The target is a YkgJ family cysteine cluster protein from Geobacteraceae.

Target sequence: MNDQNVWHAAVAAITGQYHRLPQPVRAMLREKGGAICSAKEELHRLAHEMGSSVICASCGGECCLRGKYHFTVADLLIYRSTNAELFEPRFGRDFCPYLGDAGCLMQPSLRPFNCITFNCERVEGLWEPERIEEFYRRERELRRLYNELEVALGSQVRQGLLMGQSD

Starting binder, a nanobody numbered sequentially along its chain: QVQLVESGGGLVQAGGSLRLSCVVSGSISGNYLMGWYRQAPGKQRELVAAITSRGDTSYVDSVKGRFTISKDNAKKTVYLQMNSLKPEDTADYFCNLFALFTLNGEVWGQGTQVTVSS

Here is the predicted structure of the unmutated complex.
Amino acid sequence: MNDQNVWHAAVAAITGQYHRLPQPVRAMLREKGGAICSAKEELHRLAHEMGSSVICASCGGECCLRGKYHFTVADLLIYRSTNAELFEPRFGRDFCPYLGDAGCLMQPSLRPFNCITFNCERVEGLWEPERIEEFYRRERELRRLYNELEVALGSQVRQGLLMGQSD
Amino acid sequence: QVQLVESGGGLVQAGGSLRLSCVVSGSISGNYLMGWYRQAPGKQRELVAAITSRGDTSYVDSVKGRFTISKDNAKKTVYLQMNSLKPEDTADYFCNLFALFTLNGEVWGQGTQVTVSS
């Protein structure tokens, strides 16, 4: 089964499960999903203010080679609980399937944990120590929010969406 | 192998009560959603009530306040208490178990008939 078929099957299955969840569980997902999106936007803004986009433009995105497993069940549930439109991945390339012609297909507030929290040494090496400390303080808060989802919904939500069906 | 066996259906007059039981045989691990579905002749199967492994519940609007889903972990049983029954509640009632956030975790029971006479 190819990655495209695995993606569509997984999206359909998890979306179906989301709609079967009791309302208190969906409300919790909406609340925590909103907090997660806000925390991600702050991390993105901080990295952008410190020049990450300039460095990444010059290096050609070397860190995005194996990103297909970074999108998790939790990330899909966040898309569903916030009513964000889900993208269509571009499989069959040597790059991250979530990378489009104009950059990542995901808005910063909706990117997977591993994507929004990663800064390579070339980027981070240019930051002031106080800004690095602020970034990782906010990373720990985002990590706490994800851990709350895992406690509430089970460890499977941190599994990559494509992990269970790949040959 | 997980199996689900329903019981407690039958014939009852409008305004009456029934309690359906769904016994789970086999092993369940992780988070799950169990529920009761019903199917009237010529209609699609619809969700009636659901309960998570943690005890969160939901109901379709037409049964809120009349039906209660509950579970007994020691007996591995999920119940549907049906009060103030109406003729439109007449259907086959099916127990369902769904292992949350997995792709192949759904199990159905064989069903139990509920008939509510006027």

All structures and binding outcomes here are computed predictions, with no experiment behind them.

## Trial 1

The binder takes four mutations: leucine 33 to glutamate, threonine 57 to methionine, leucine 103 to phenylalanine and glutamate 106 to tyrosine. On the target, Leu33 rests against Arg20 and Pro22, Thr57 grazes Pro22 and Pro24, Leu103 touches Gln165, and Glu106 forms a salt bridge with Arg20.

With these applied, predicted binding is greatly reduced. No reliable binding arrangement emerges. Disturbing two partners of target Arg20 may contribute, but the four effects cannot be separated.

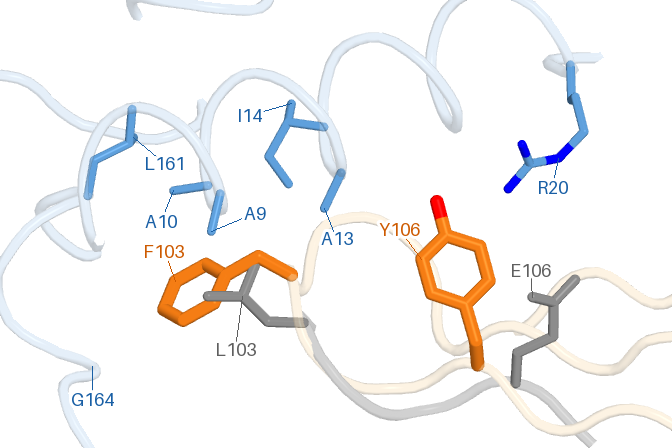
Leucine 103 to phenylalanine and glutamate 106 to tyrosine near target Ala10, Ile14 and Arg20, with old side chains gray, new ones orange and target residues blue. Each close-up shows one of several predicted models, with close polar atoms joined by dashes; the text goes by what most predictions agree on, which may be fewer bonds.

## Trial 2

A change is made in the binder's CDR2 loop: serine 58 to leucine. The serine lies against target Pro22.

The predicted outcome is a decline in binding. The complex is too uncertain to assign contacts, though a branched hydrocarbon may fit this spot poorly.

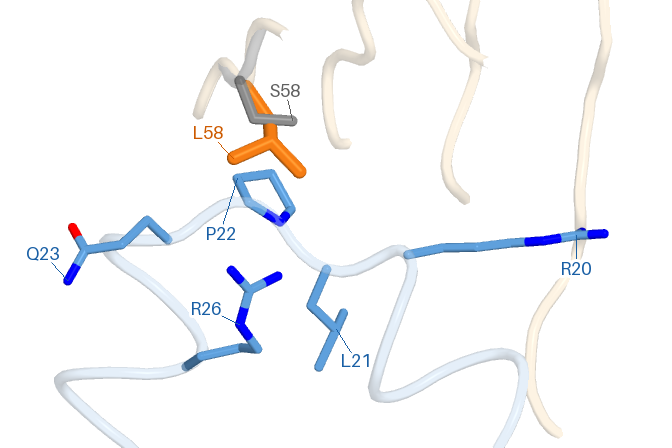
Serine 58 to leucine, laid onto the earlier design's pose, with target Pro22, Gln23 and Arg26.

## Trial 3

The same position beside target Pro22 receives another mutation, serine 58 to aspartate.

All told, this variant is predicted to bind more strongly, and it becomes the best design so far. Asp58 keeps the Pro22 contact, touches target Gln23 and hydrogen-bonds to its backbone. A short hydrogen-bond acceptor probably suits this site, and leucine's side chain cannot play that role.

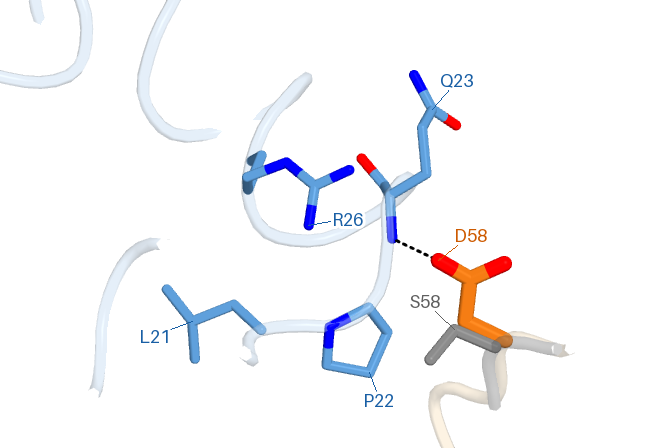
Serine 58 to aspartate with target Pro22, Gln23 and Arg26.

## Trial 4

The mutations are asparagine 31 to serine in CDR1 and phenylalanine 101 to leucine in CDR3. Asn31 touches target Leu153 and hydrogen-bonds to its backbone. Phe101 sits among target Leu21, Val73, Leu77, Leu153 and Val157, while its own backbone bonds to target Gln17.

In their presence, predicted binding appears sharply diminished. Ser31 preserves the old contacts. Leu101 gains target Ile14 but loses Leu21 and Leu153, and binder Asp56 and Leu100 release target Pro22 and Leu21, respectively. Looser packing may contribute, although neither mutation is tested alone.

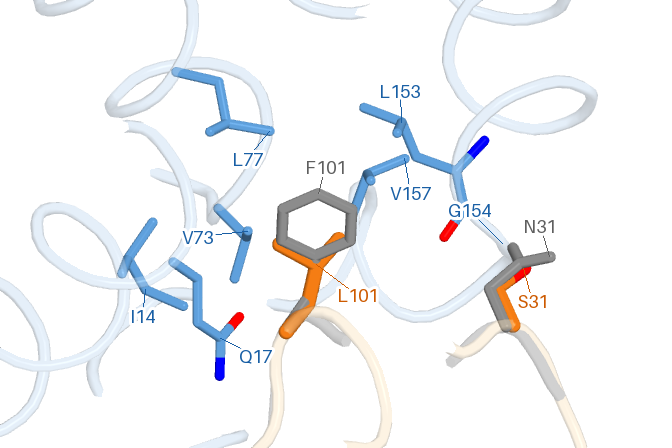
Phenylalanine 101 to leucine and asparagine 31 to serine with target Ile14, Val73, Leu77 and Leu153.

## Trial 5

The mutation is arginine 54 to lysine, at a CDR2 position resting on target Ala152.

Swap it in and the binder is predicted to perform much like the best design so far, which is retained. Lys54 keeps the contact and adds a hydrogen bond to the backbone of target Val151, without evident benefit. The two long, positive side chains seem interchangeable here.

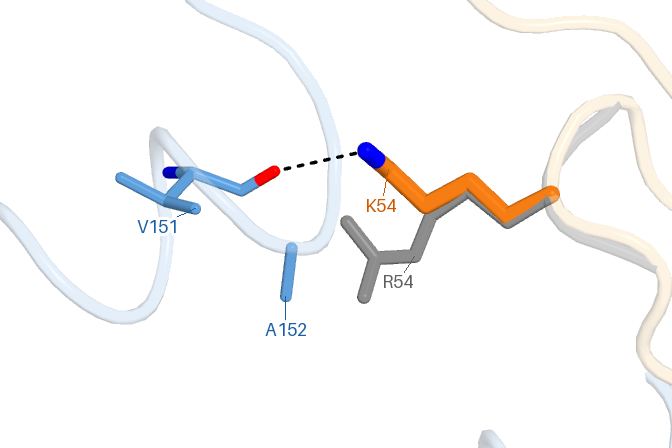
Arginine 54 to lysine with target Val151 and Ala152.

## Trial 6

Mutating glutamate 106 to glutamine removes the charge from the CDR3 residue paired with target Arg20.

With this applied, binding is predicted to be reduced. A neutral hydrogen bond replaces the salt bridge. Binder Asn96 also loses its bond to Arg20, and binder Leu100 leaves target Leu21. Because glutamine is nearly the same shape as glutamate, charge is the likely difference.

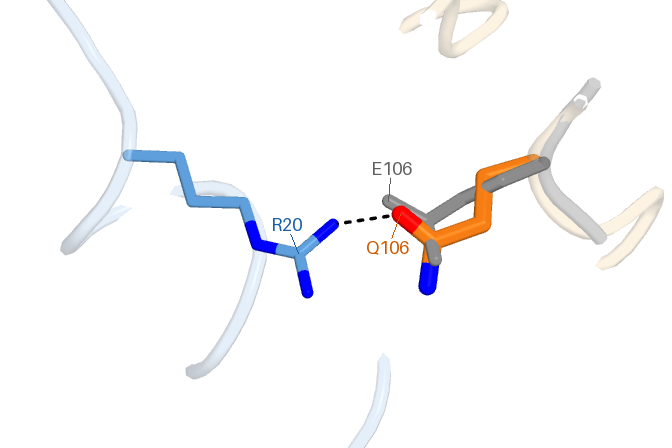
Glutamate 106 to glutamine with target Arg20.

## Trial 7

The binder receives asparagine 31 to lysine, phenylalanine 98 to leucine, phenylalanine 101 to leucine and threonine 102 to histidine. Asn31 bonds to target Leu153, and Phe101 occupies the hydrophobic patch around target Val73. Phe98 and the backbones of residues 101 and 102 meet target Gln17.

The predicted outcome is a steep decline. The variant has no dependable placement, so contacts cannot identify the cause.

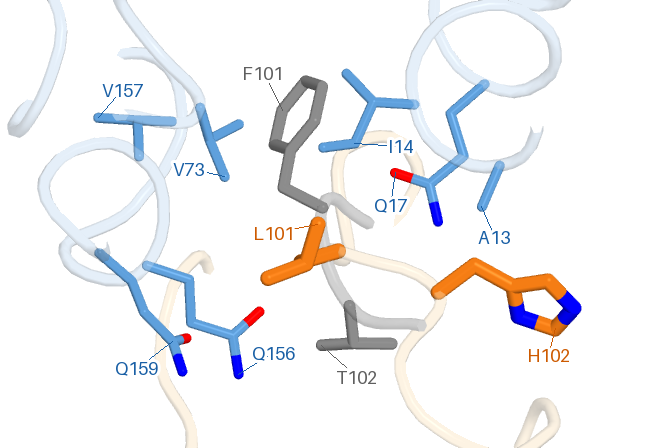
Phenylalanine 101 to leucine and threonine 102 to histidine with target Ile14, Gln17, Val73 and Val157.

## Trial 8

Four mutations fall in CDR3: phenylalanine 98 to tryptophan, phenylalanine 101 to threonine, leucine 103 to phenylalanine and asparagine 104 to serine. On the target, Phe98 touches Gln17, Phe101 covers the hydrophobic patch, Leu103 meets Ala10, Gly164 and Gln165, and Asn104 brushes Gln165.

All told, the variant is predicted to bind far more weakly. Its position on the target is uncertain. So many substitutions may alter the loop's shape, but none can be singled out.

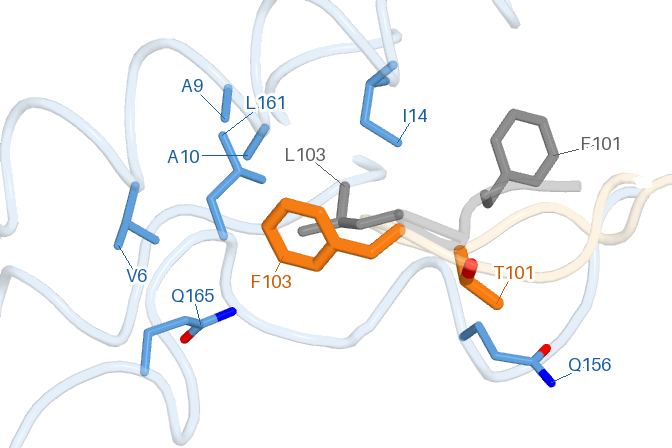
Phenylalanine 101 to threonine and leucine 103 to phenylalanine with target Ala10, Ile14, Gln156 and Gln165.

## Trial 9

The mutation leucine 100 to glycine removes a CDR3 side chain that leans on target Leu21.

In its presence, modelled binding appears greatly diminished, and no convincing complex forms. Glycine offers little hydrophobic surface and makes the backbone more flexible, either of which could unsettle the loop.

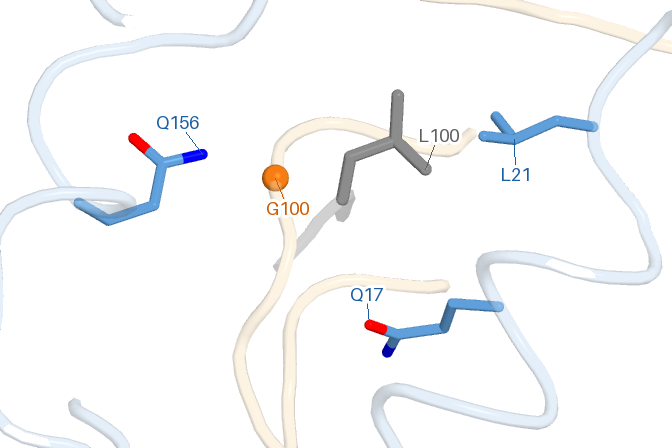
Leucine 100 to glycine with target Gln17, Leu21 and Gln156.

## Trial 10

The mutations are alanine 99 to tyrosine and leucine 100 to methionine. Ala99 only skims target Gln17, while Leu100 contacts target Leu21.

Swap these in and predicted binding stays about level, so neither is kept. Tyr99 remains peripheral. Met100 loses the Leu21 contact but bonds through its backbone to target Gln156, and binder Asp56 leaves target Pro22. Since this Leu21 contact can be spared, a substantial side chain at 100 may matter partly for supporting the loop.

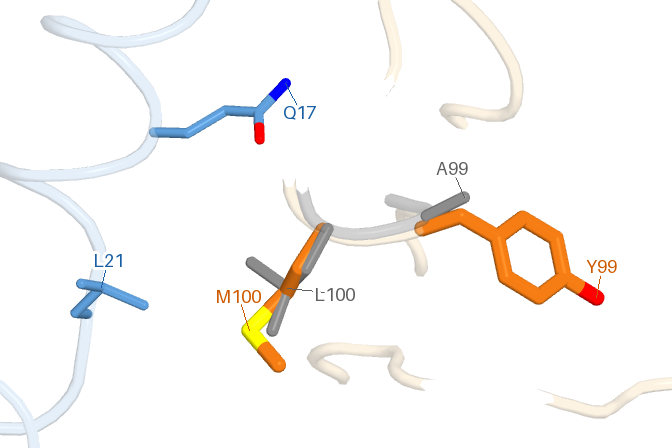
Leucine 100 to methionine and alanine 99 to tyrosine with target Gln17 and Leu21.

## Trial 11

This trial combines aspartate 58 to proline with leucine 100 to phenylalanine. Asp58 touches target Pro22 and bonds to the backbone of target Gln23, while Leu100 meets target Leu21.

With both applied, predicted binding is greatly reduced, leaving no trustworthy contacts to inspect. Proline cannot make aspartate's side-chain hydrogen bond, and the phenyl ring may crowd CDR3. Either could be responsible.

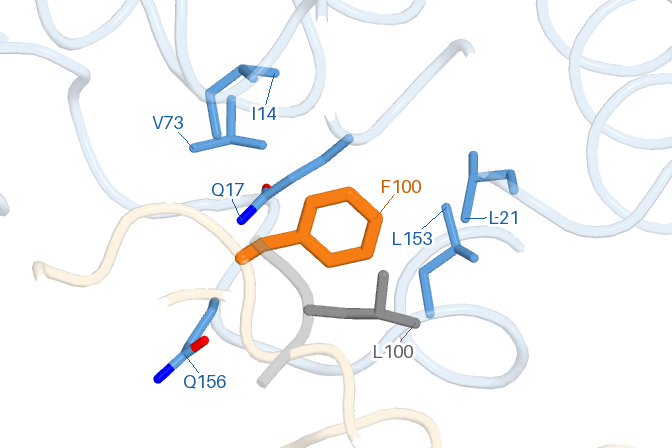
Leucine 100 to phenylalanine with target Gln17, Leu21, Val73 and Leu153.

## Trial 12

A single change is made to the binder's salt bridge with target Arg20: glutamate 106 to tyrosine.

The predicted outcome is a large decline. Tyr106 lies against Arg20 and hydrogen-bonds to it but is uncharged. As with glutamine, binder Asn96 loses Arg20 and binder Leu100 loses target Leu21. Both results point to charge, and the ring's bulk may add a further cost.

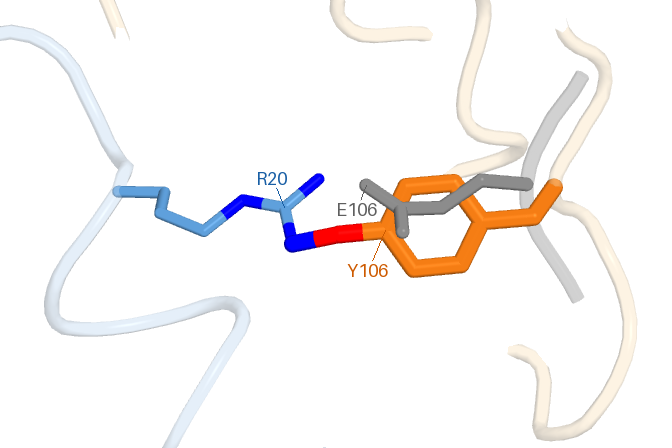
Glutamate 106 to tyrosine with target Arg20.

## Trial 13

The mutations are asparagine 31 to valine, threonine 52 to valine, phenylalanine 101 to alanine and glutamate 106 to aspartate. On the target, Asn31 bonds to Leu153, Thr52 touches Pro22, Phe101 covers the hydrophobic patch, and Glu106 pairs with Arg20.

All told, the variant is predicted to bind about as well as the best design so far, and it is not adopted. Asp106 preserves the salt bridge, and Val52 still meets Pro22. Val31 loses its hydrogen bond but touches target Leu153 and Gly154. Ala101 keeps its backbone bond to target Gln17 and contacts only Gln156 and Val157 besides, while binder Thr102 also reaches Gln156.

The ring at 101 is therefore dispensable in this combination. The contacts do not explain why this alanine variant fares better than those containing leucine.

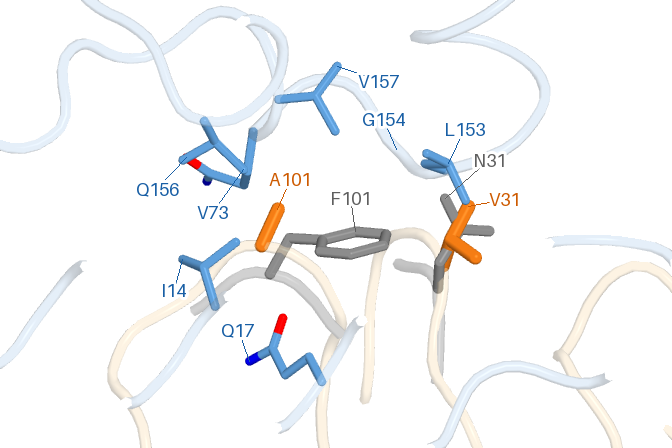
Phenylalanine 101 to alanine and asparagine 31 to valine with target Gln17, Leu153, Gln156 and Val157.

## Trial 14

Leucine 33 to glutamate is paired with arginine 54 to valine. Leu33 lies against target Arg20 and Pro22, and Arg54 against target Ala152.

In their presence, predicted binding appears severely diminished, with no well-defined complex. Burying a carboxylate against proline could be costly even with an arginine nearby, but shortening residue 54 may also matter.

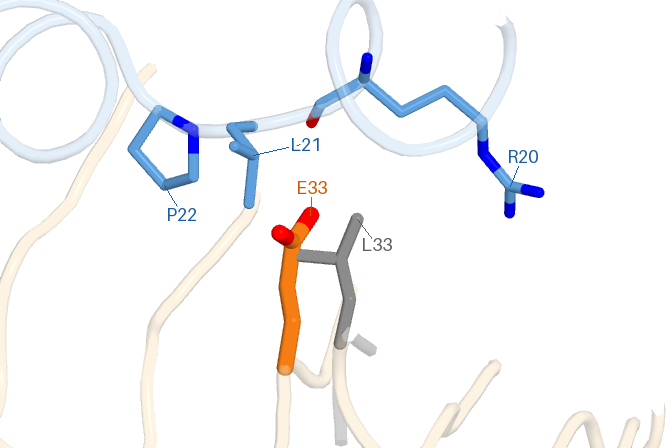
Leucine 33 to glutamate with target Arg20, Leu21 and Pro22.

## Trial 15

Two CDR3 residues change: phenylalanine 98 to leucine and leucine 103 to phenylalanine. Phe98 touches target Gln17, while Leu103 meets target Ala10, Gly164 and Gln165.

Swap these in and the result is a stronger predicted binder, now the best design so far. Leu98 retains Gln17, and Phe103 extends its contacts to target Ala13 and Ile14. Broader coverage of this nonpolar helix face may help, although the gain belongs to the pair. Both mutations appeared earlier in weaker combinations, which shows how companions can mask a useful change.

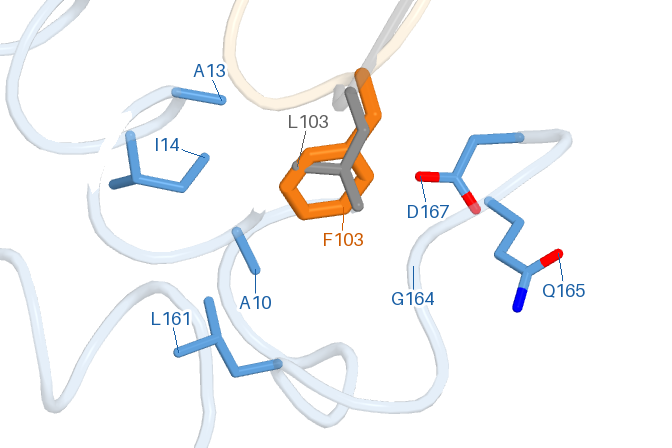
Leucine 103 to phenylalanine with target Ala10, Ala13, Ile14 and Gln165.

## Trial 16

The binder receives asparagine 31 to threonine, arginine 54 to isoleucine, aspartate 58 to proline and leucine 100 to serine. The original residues contact target Leu153, Ala152, Pro22 and Gln23, and Leu21, respectively.

With these applied, predicted binding is greatly reduced. The binder shifts, leaving Thr31 with only glancing contacts and Ile54 and Pro58 with no stable ones. Binder Leu33 loses target Arg20 and Pro22, and framework Tyr37 loses its hydrogen bond to Arg20. Ser100 bonds through its backbone to target Gln17 and binder Leu98 reaches Pro22, but these apparently cannot replace several lost anchors.

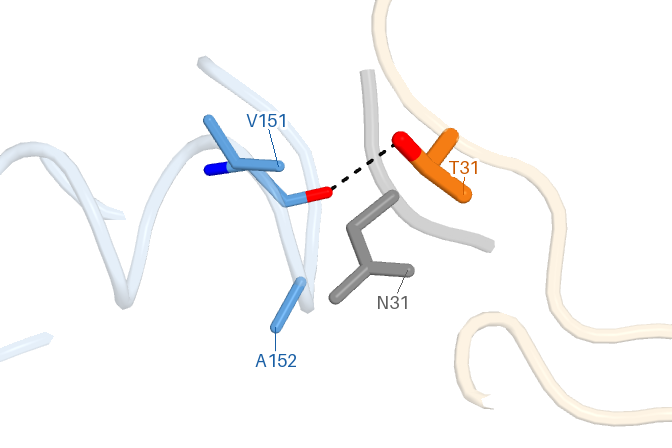
Asparagine 31 to threonine, with the old binder laid onto the new pose, near target Val151 and Ala152.

## Trial 17

The changes are asparagine 31 to threonine, threonine 52 to leucine, alanine 99 to isoleucine and phenylalanine 103 to isoleucine. On the target, Asn31 bonds to Leu153, Thr52 touches Pro22, Ala99 grazes Gln17, and Phe103 spans Ala10, Ala13, Ile14, Gly164 and Gln165.

The predicted outcome is an improvement, and all four are carried forward. Thr31 preserves the hydrogen bond, Leu52 and Ile99 touch the target only lightly, and Ile103 meets target Ala9, Ala10 and Gln165. Binder Leu98, Leu100 and Phe101 gain target Arg20, Gln17 and Gln156, respectively, though Phe101 loses Ile14. CDR3 may be seated better as a whole, but no single mutation can be credited.

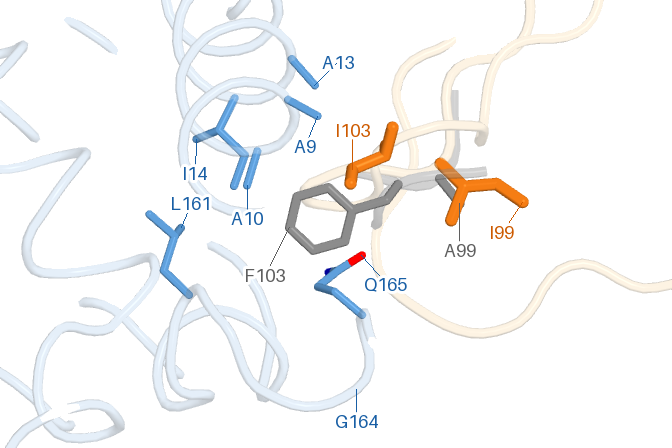
Phenylalanine 103 to isoleucine and alanine 99 to isoleucine with target Ala9, Ala10 and Gln165.

## Trial 18

The mutations are leucine 52 to methionine and phenylalanine 101 to isoleucine. Leu52 brushes target Leu21, Pro22 and Val25. Phe101 contacts target Val73, Leu77, Leu153, Gln156 and Val157, and its backbone bonds to Gln17 and Gln156.

All told, the variant is predicted to bind more weakly. Met52 settles against Pro22 and Val25, and binder Thr31 gains a bond to the backbone of target Gly154. Ile101, however, loses Leu77, Leu153 and the Gln156 hydrogen bond. These losses may outweigh the gains, though the earlier alanine variant warns against blaming size alone.

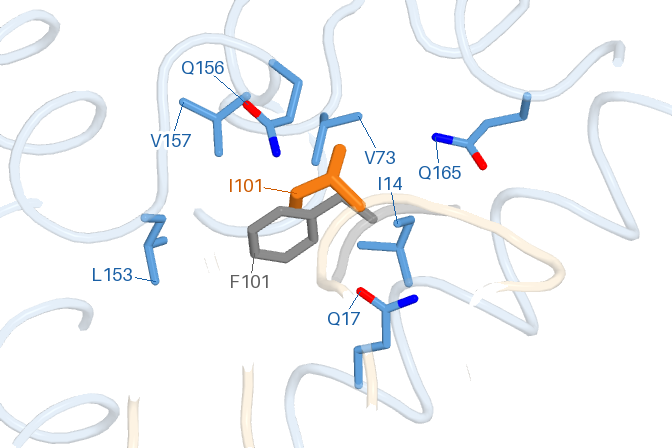
Phenylalanine 101 to isoleucine with target Gln17, Val73, Leu153, Gln156 and Val157.

## What the predictions favor

The best design overall comes from trial 17. It differs from the start at Thr31, Leu52, Asp58, Leu98, Ile99 and Ile103, and is predicted to bind far better, with a confidently modelled interface.

Final sequence: QVQLVESGGGLVQAGGSLRLSCVVSGSISGTYLMGWYRQAPGKQRELVAAILSRGDTDYVDSVKGRFTISKDNAKKTVYLQMNSLKPEDTADYFCNLLILFTINGEVWGQGTQVTVSS

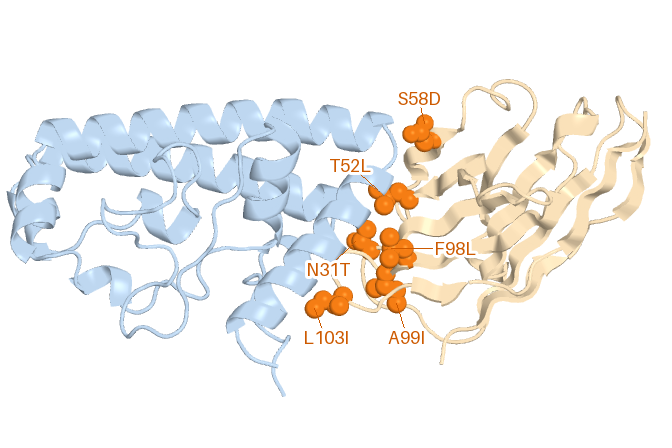
The whole final complex, with the target pale blue, the binder pale orange and side chains that differ from the start as orange spheres.

The predictions favor a negative charge at binder position 106 to meet target Arg20, supported by hydrogen bonds from binder Tyr37 and Asn96. Around target Pro22, they favor nonpolar leucine at 33 and aspartate at 58, which reaches the backbone of target Gln23. Across the interface, threonine or asparagine at 31 bonds to the backbone of target Leu153, and arginine or lysine at 54 rests on target Ala152.

In CDR3, the backbones of residues 101 and 102 hold target Gln17, flanked by leucines at 98 and 100. Phenylalanine is the best-supported choice at 101 for the patch around target Val73, Leu77 and Val157, although one combination tolerates alanine. Position 103 suits a sizeable hydrophobic side chain against the target helix at Ala10.

The clearest things to avoid are a neutral residue at 106, glycine at 100 and leucine at 58. Glutamate at 33, proline at 58 and leucine, isoleucine or threonine at 101 also accompany weaker predicted binding, but are tested only alongside other mutations.